# Nanobody mutations against an HK97 gp10 family phage protein

The target was an HK97 gp10 family phage protein from Streptomonospora.

Target sequence: MRNHDRLTPSQQEALLREIGRTLVKAAPRNWDELTLECDALFDFSTTKATAVLDDGSTEQVSTPAEVAVKLGQLRAGMYSPGKGTWYKAVYRVTRPGRFKVHYSYDEEPSFPIPTHDHDFLVDSRVYPRDNDATPDWLRRRLAAALEAEAIAKANGN

Starting nanobody, numbered sequentially along the chain: QVQLQESGGGLVQAGGSLRLSCAASGRTSSLAWMGWFRKAPGKEREFVAAIYLGDGYRYYADSVKGRFAFSRDNAKNTVYLQMNSLKPEDTAVYYCVASDDVLDFDDPDNPDLYWGQGTQVTVSS

The two are predicted to dock like this:
């Protein structure tokens, strides 16, 4: 009962529906399919939204900041002890308003600005994973971050 | 609360036409979709047509595409379904439907849909 950060399936769906409503309201005329891609860590995330129009052309969709807030709530609320949370989400809406979402727990997130290994260590301290739930790329980043932190501490930082 | 009032049903010969009307009243300012479902004897309710009120986008089931045309009277919160080239398999009770939600309008089991009482359309050979 007393895990107030964990979302029930109904609460997750409510957030997903709010995201979908916001996307549809932001969408251009004659959109046929909307795609929202999210890559996230604890300290930062990126979102990119695109529309496929009824003529087959593609257009970027500018999303309100509330979309990122709701995705952050979703990511935090889907944390499972020892299993972490997802790094990437792909949310898709098709006419007349069906949506689907895919979460990736093990795929390395992609950001337009270079990340530091420490960014993953910060995230992993908030959303810990057991060893068997830690993909090799994450293991390497965490090891490098811990080594750099130990060096910095030894030098009086 | 939203109330929906259908009209325009009736008996028509195959190949003929009918025009259904649906007027929405009550708390209509938040409506996202209006449209039509139908229920034929022995069949599940099926989606027929819808209009997104935000941009006027019209969506049709494959079975009626090219034969049915959706229009809207913006001043009256009224939508119309012009049904042409009617076939006996179009025989059904037609329901006007509305939703505040931009999602899942084509799902007849969506509990957030507002339903009219229905109007009978009968197409004879």
């Amino acid at each position: 009962m007393r895990n107030h950060d964990r979302l029930t399936p109904s609460q997750q769906e409510a957030l997903l529906r709010e995201i979908g409503r916001t996307l549809v309201k932001a969408a251009p005329r004659n959109w046929d399919e909307l795609t929202l891609e999210c890559d996230a860590l604890f300290d930062f995330s990126t979102t990119k939204a695109t529309a496929v129009l009824d003529d087959g052309s593609t257009e970027q969709v500018s999303t309100p900041a509330e979309v990122a807030v709701k995705l952050g709530q979703l990511r935090a609320g889907m944390y499972s002890p020892g299993k972490g949370t997802w790094y990437k989400a792909v949310y898709r809406v098709t006419r007349p308003g069906r949506f689907k979402v895919h979460y990736s727990y093990d795929e390395e997130p992609s950001f337009p600005i270079p990340t530091h290994d420490h960014d993953f260590l910060v995230d992993s301290r908030v959303y810990p994973r057991d060893n068997d739930a830690t993909p090799d790329w994450l293991r390497r980043r965490l090891a490098a971050a811990l080594e750099a932190e130990a060096i910095a501490k030894a030098n009086g930082n | 609360q939203v109330q929906l009032q259908e009209s325009g049903g009736g008996l028509v010969q195959a190949g003929g036409s009918l025009r259904l009307s649906c007027a929405a009243s009550g708390r209509t300012s938040s409506l996202a979709w209006m449209g039509w479902f139908r229920k034929a004897p022995g069949k599940e309710r099926e989606f027929v047509a819808a209009i997104y009120l935000g941009d006027g986008y019209r969506y049709y089931a494959d079975s009626v595409k090219g034969r049915f045309a959706f229009s809207r009277d913006n001043a009256k919160n009224t939508v119309y379904l012009q049904m042409n080239s009617l076939k006996p398999e179009d025989t059904a009770v037609y329901y006007c439907v509305a939703s505040d939600d931009v999602l899942d309008f084509d799902d007849p089991d969506n509990p957030d849909l507002y339903w009219g009482q229905g109007t009978q359309v009968t197409v004879s050979s």

All structures and outcomes below were predicted by a model, and none has been verified experimentally.

## The binder's CDR2 and CDR3 loops

D55Q, in CDR2, underperformed in silico against the starting design, which served as the first template. The mutation replaced a negative charge with a longer, neutral amide. Neither design was placed on the target with confidence, so no contact could account for the difference.

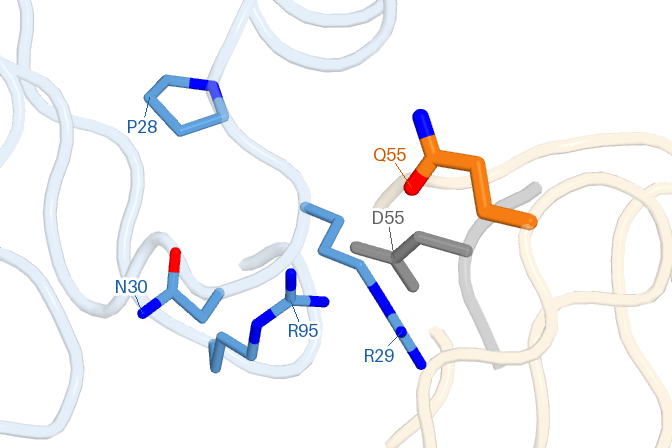
Close-up of D55Q near target P28, R29, N30 and R95, with the old side chain in gray, the new one in orange and target residues in blue. Dashes in these pictures mark polar contacts in a single prediction; the description keeps to bonds found in a majority of the models.

For D55G, the predicted effect was negative. Glycine removed the side chain and allowed the CDR2 backbone more freedom, but the binding mode remained uncertain.

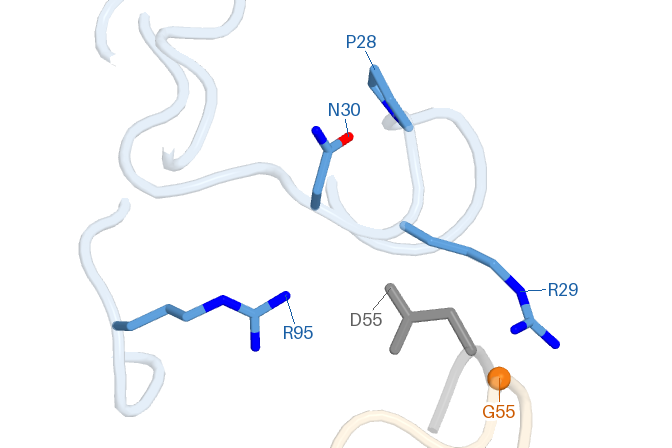
D55G with target P28, R29, N30 and R95.

In CDR3, L103V was predicted to be harmful. Valine kept the position hydrophobic while shortening its reach. There were no reliable contacts to compare.

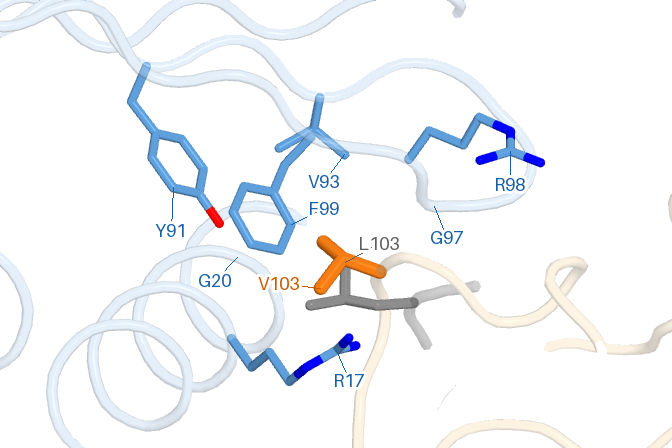
L103V with target residues including R17, G20, G97 and F99.

D55I underperformed the template in silico. It put a branched hydrocarbon in place of the CDR2 carboxylate, and the nanobody still had no well-defined position on the target.

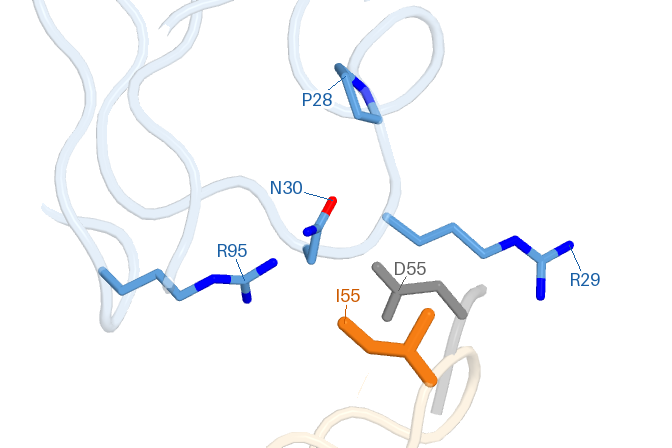
D55I with target P28, R29, N30 and R95.

The smaller D55V also had a negative predicted effect, again without a dependable model of the complex. Every replacement at position 55 so far had removed the charge, suggesting that the acid mattered, although no partner for it could be assigned.

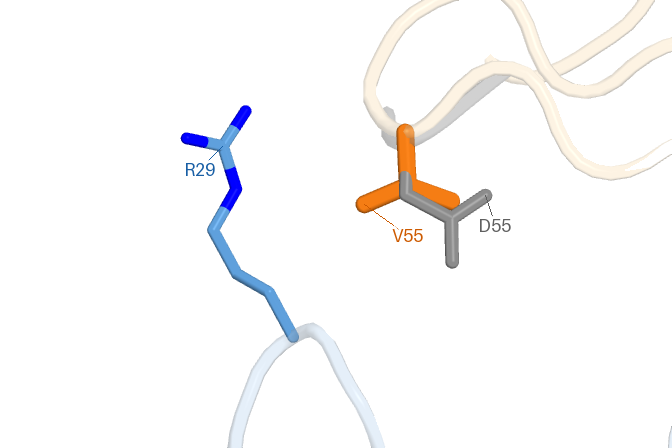
D55V beside target R29, with the old binder laid onto the new pose.

Y52K, elsewhere in CDR2, was predicted to be harmful. It exchanged an aromatic ring for a flexible, positively charged chain. The docking was too uncertain to show which change mattered.

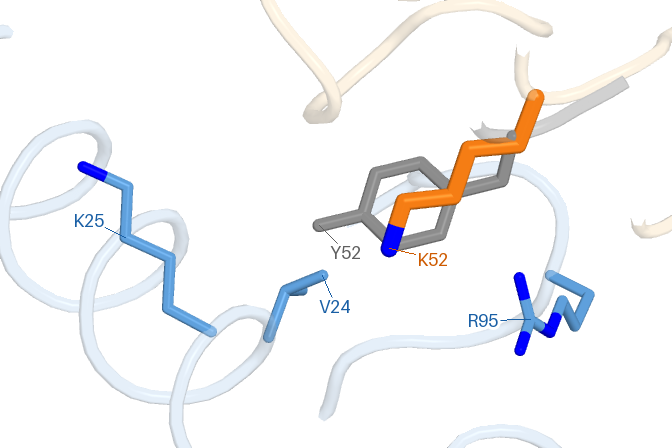
Y52K with target V24, K25 and R95.

V102L lengthened a hydrophobic side chain in CDR3 and underperformed in silico. The interface stayed unresolved and offered no explanation.

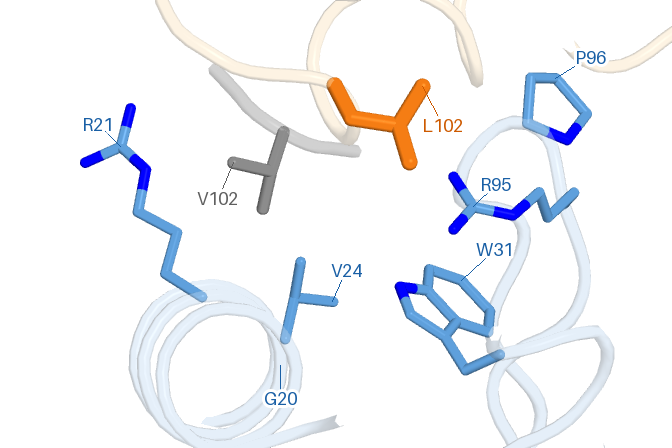
V102L with target residues including G20, R21 and V24.

At the adjacent position, the predicted effect of L103I was negative, and the pose remained unreliable. Isoleucine matches leucine in size but, like valine, branches next to the backbone, so shape may have mattered. The starting design remained the template.

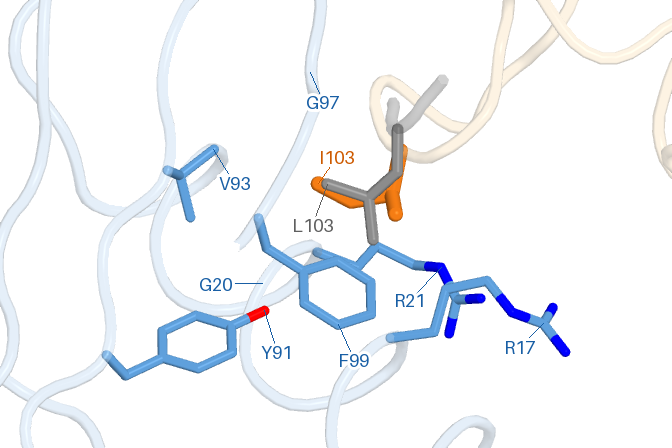
L103I with target residues including R17, G20, G97 and F99.

Y59W, in CDR2, outperformed the starting design in silico. Whereas the tyrosine version had no settled placement, W59 lay against P96 in a target loop. Proline rings stack well on aromatic faces, and the broader indole plausibly helped to fix the nanobody's orientation. This variant became the template.

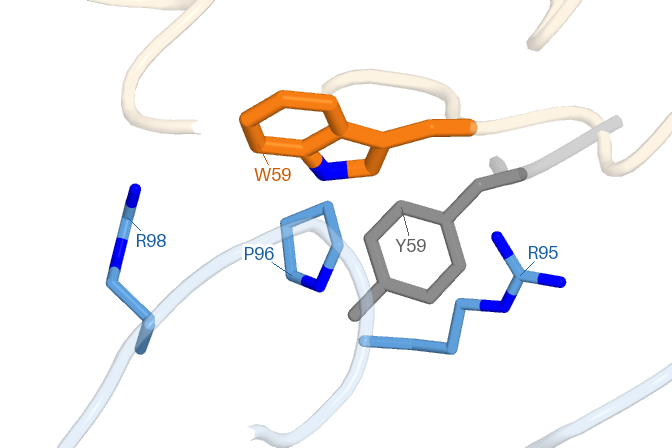
Y59W with target R95, P96 and R98.

## CDR3 at the target helix

L103D+D104P was predicted to be severely harmful. In the template, binder L103 rested against R17 of the target helix and against G97 and F99, while binder D104 formed salt bridges with target R17 and R98. The variant could no longer be docked with confidence. It put a charge at a packing position, removed the neighbouring acid and constrained the backbone with proline. Any of these could have been responsible.

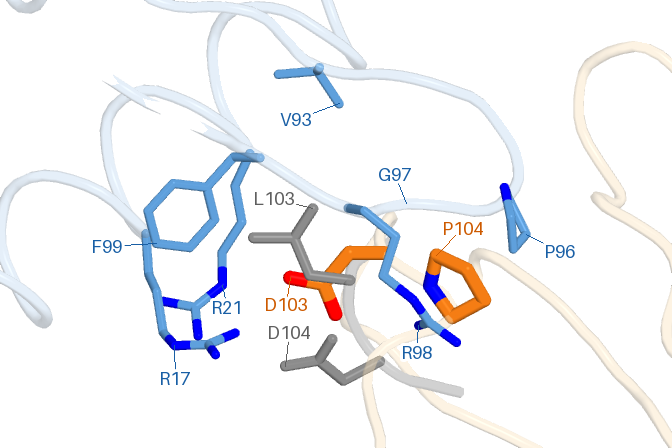
L103D+D104P laid onto the earlier design's pose, with target residues including R17, G97, R98 and F99.

For D101E, the predicted effect was strongly negative. Binder D101 had both packed against target R21 and formed a salt bridge with it, and the glutamate variant lost the defined pose. Since the charge was retained, the extra methylene probably misplaced the carboxylate or disturbed the conformation of CDR3.

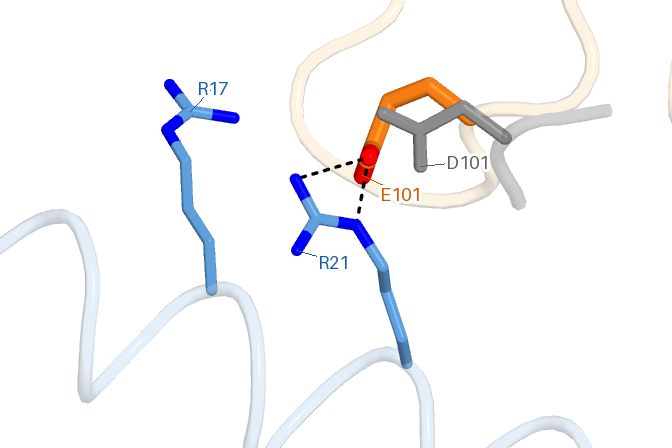
D101E with target R17 and R21.

V102I underperformed by a wide margin in silico. Binder V102 had sat against R21 and V24 on the target helix, but isoleucine left the complex unresolved. Together with V102L, this suggested that the position had little room for anything larger than valine.

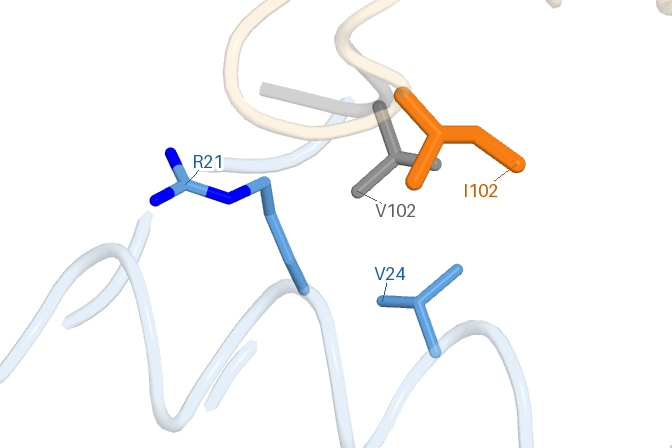
V102I with target R21 and V24.

## Binder position 55 and the target loops

D55E+D101S had a large negative predicted effect. In the template, binder D55 packed against target R29 and hydrogen-bonded to it through its own backbone. It also formed a hydrogen bond to the backbone of target N30 and a salt bridge with target R95. No reliable pose survived. Glutamate kept the charge but extended its reach, while serine removed the charge that had paired binder D101 with target R21. Neither mutation was tested alone.

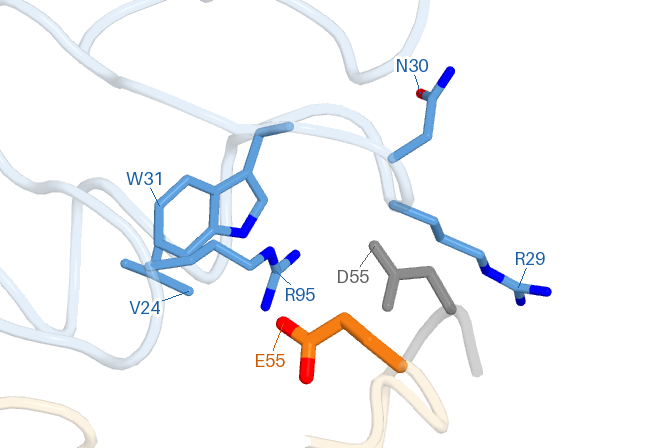
The D55E mutation with target residues including R29, N30 and R95.

D55Y+L103T was predicted to be very harmful, and the placement became uncertain. Tyrosine could not reproduce the salt bridge from binder D55 to target R95. Threonine offered a shorter, more polar side chain where binder L103 had met target R17, G97 and F99. The loss could have arisen at either site or both.

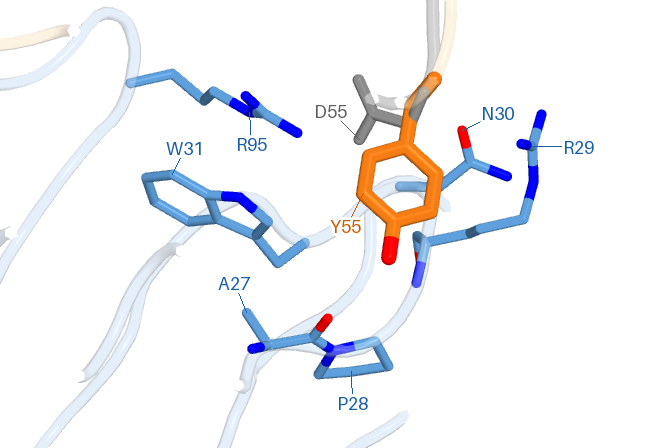
D55Y, with the variant laid onto the earlier design's pose, near target residues including R29, N30 and R95.

D55I+L103S likewise underperformed badly in silico, with no trustworthy interface. Isoleucine lacked the polar group that had engaged target N30 and R95, and serine gave up most of leucine's packing surface. D55I alone had already been unfavorable in the starting design, but its share here was unknown. The Y59W variant remained the template.

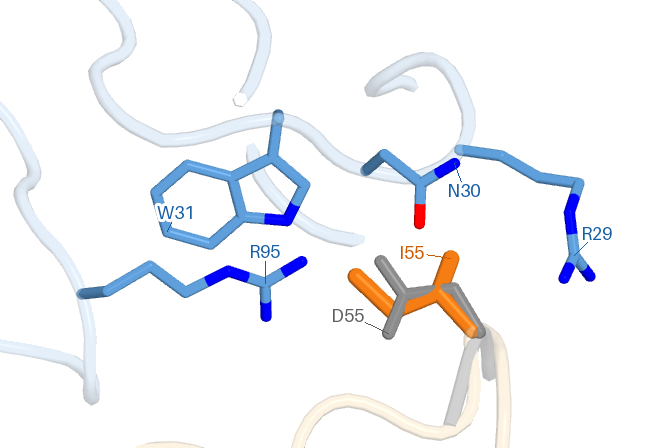
D55I, with the variant laid onto the earlier design's pose, near target R29, N30, W31 and R95.

## The target's helix and adjoining strands

The predicted effect of L103F was strongly positive. Like leucine, F103 contacted target R17, G97 and F99, but it also reached G20 on the helix and V93 and R98 on the strands. Glycine leaves open space on a helix surface, and the larger, flat ring appeared to fill the gap between helix and strands. This reading was consistent with the poor results of the smaller or β-branched replacements.

Elsewhere, binder Y52 gained contact with target V24. The backbone hydrogen bond from binder D55 to target R29 was lost, as was the salt bridge from binder D104 to target R98, but the added packing seemed to outweigh both. L103F joined Y59W in the template.

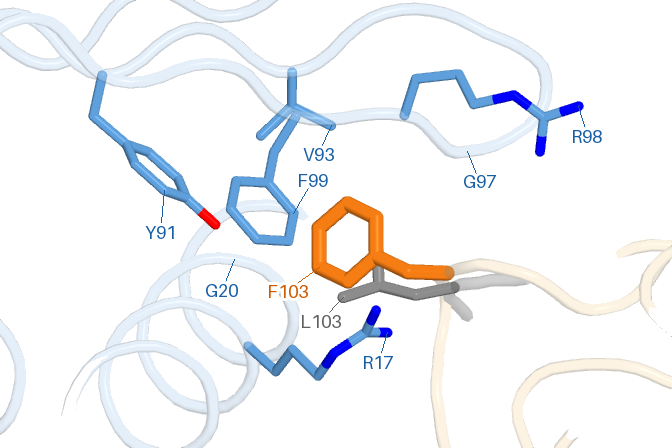
L103F with target residues including R17, G20, V93, G97, R98 and F99.

Y52L+D55Y was predicted to be highly harmful. Binder Y52 had been touching target V24, while binder D55 lay against target R29 and paired with R95. The variant had no dependable binding mode. Leucine may have been too short to reach V24, and tyrosine at position 55 removed the charge, but the two effects could not be separated. The template was kept.

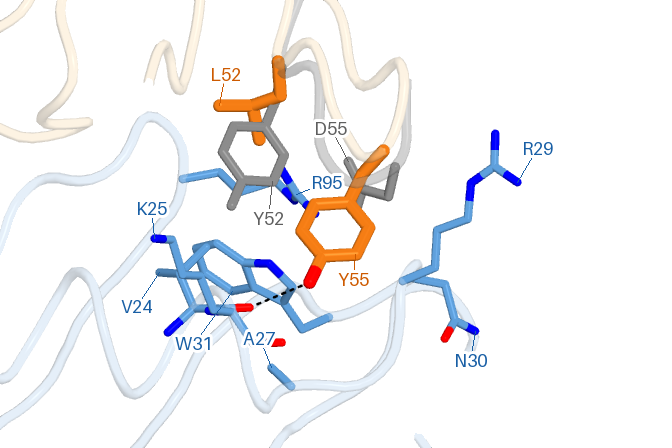
Y52L+D55Y with target residues including V24, R29 and R95.

D100Y+D112Y, both in CDR3, outperformed the template in silico. Binder D100 had only grazed target R21, whereas Y100 hydrogen-bonded to it through the binder backbone, a bond that did not itself require a tyrosine side chain. Binder D112 had made no consistent contact, whereas Y112 packed against target R17. Aromatic rings can lie along arginine side chains, and neither aspartate had supplied a steady salt bridge, so the exchange probably cost little.

The backbone of binder S30, in CDR1, also gained a hydrogen bond to target R21. Binder D104 recovered its salt bridge with target R98 and formed a backbone-to-backbone hydrogen bond with target G97, while binder V102 lost contact with target V24. Neither tyrosine could be credited alone, and both were carried forward.

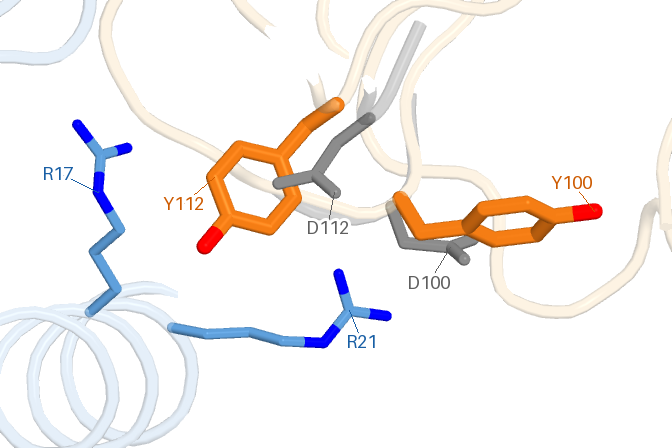
D100Y+D112Y with target R17 and R21.

## The resulting complex

The best design was Y59W+D100Y+L103F+D112Y. It greatly outperformed the starting nanobody in silico, and its interface was predicted with confidence.

Its sequence: QVQLQESGGGLVQAGGSLRLSCAASGRTSSLAWMGWFRKAPGKEREFVAAIYLGDGYRWYADSVKGRFAFSRDNAKNTVYLQMNSLKPEDTAVYYCVASYDVFDFDDPDNPYLYWGQGTQVTVSS

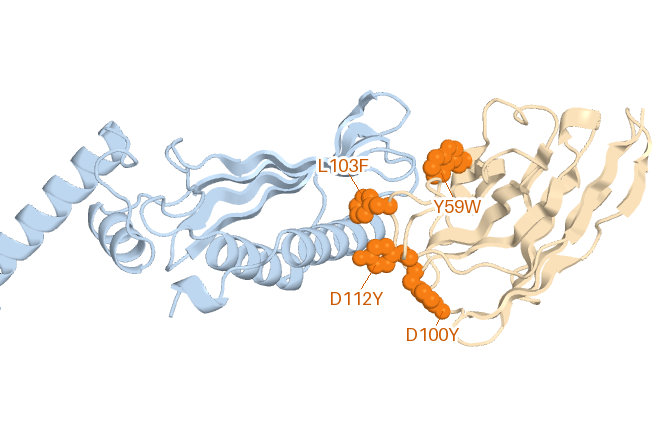
The whole final complex, with the target in pale blue, the binder in pale orange and side chains that differ from the start as orange spheres.

## What the target wants from a binder

The predictions favored an aromatic core flanked by short acidic side chains. At the centre, phenylalanine at binder position 103 spanned the target's helix and strands, from R17 and G20 to V93, G97, R98 and F99. Target P96 gathered the rings of binder W33, Y57 and W59, with tryptophan preferred to tyrosine at position 59. Along the target helix, V24 met binder Y52, R17 met binder Y112, and R21 took the compact binder V102 and hydrogen bonds from the backbone of binder S30 and Y100.

The target's arginines were matched by aspartates. Binder D55 paired with R95, D104 with R17 and R98, and D106 with R98. Binder D101 paired with R17 in the best design, having earlier engaged R21. Negative charge was not needed everywhere, since the unpaired aspartates at binder positions 100 and 112 were jointly replaced by tyrosines with a predicted gain.

The predictions disfavored neutral residues at binder position 55, a longer acid at 101, larger aliphatic side chains at 102, valine or isoleucine at 103, and lysine at 52. Polar residues at 103, proline at 104, serine at 101, glutamate at 55 and leucine at 52 also fared poorly, but were tested only in pairs, so the case against each was less certain.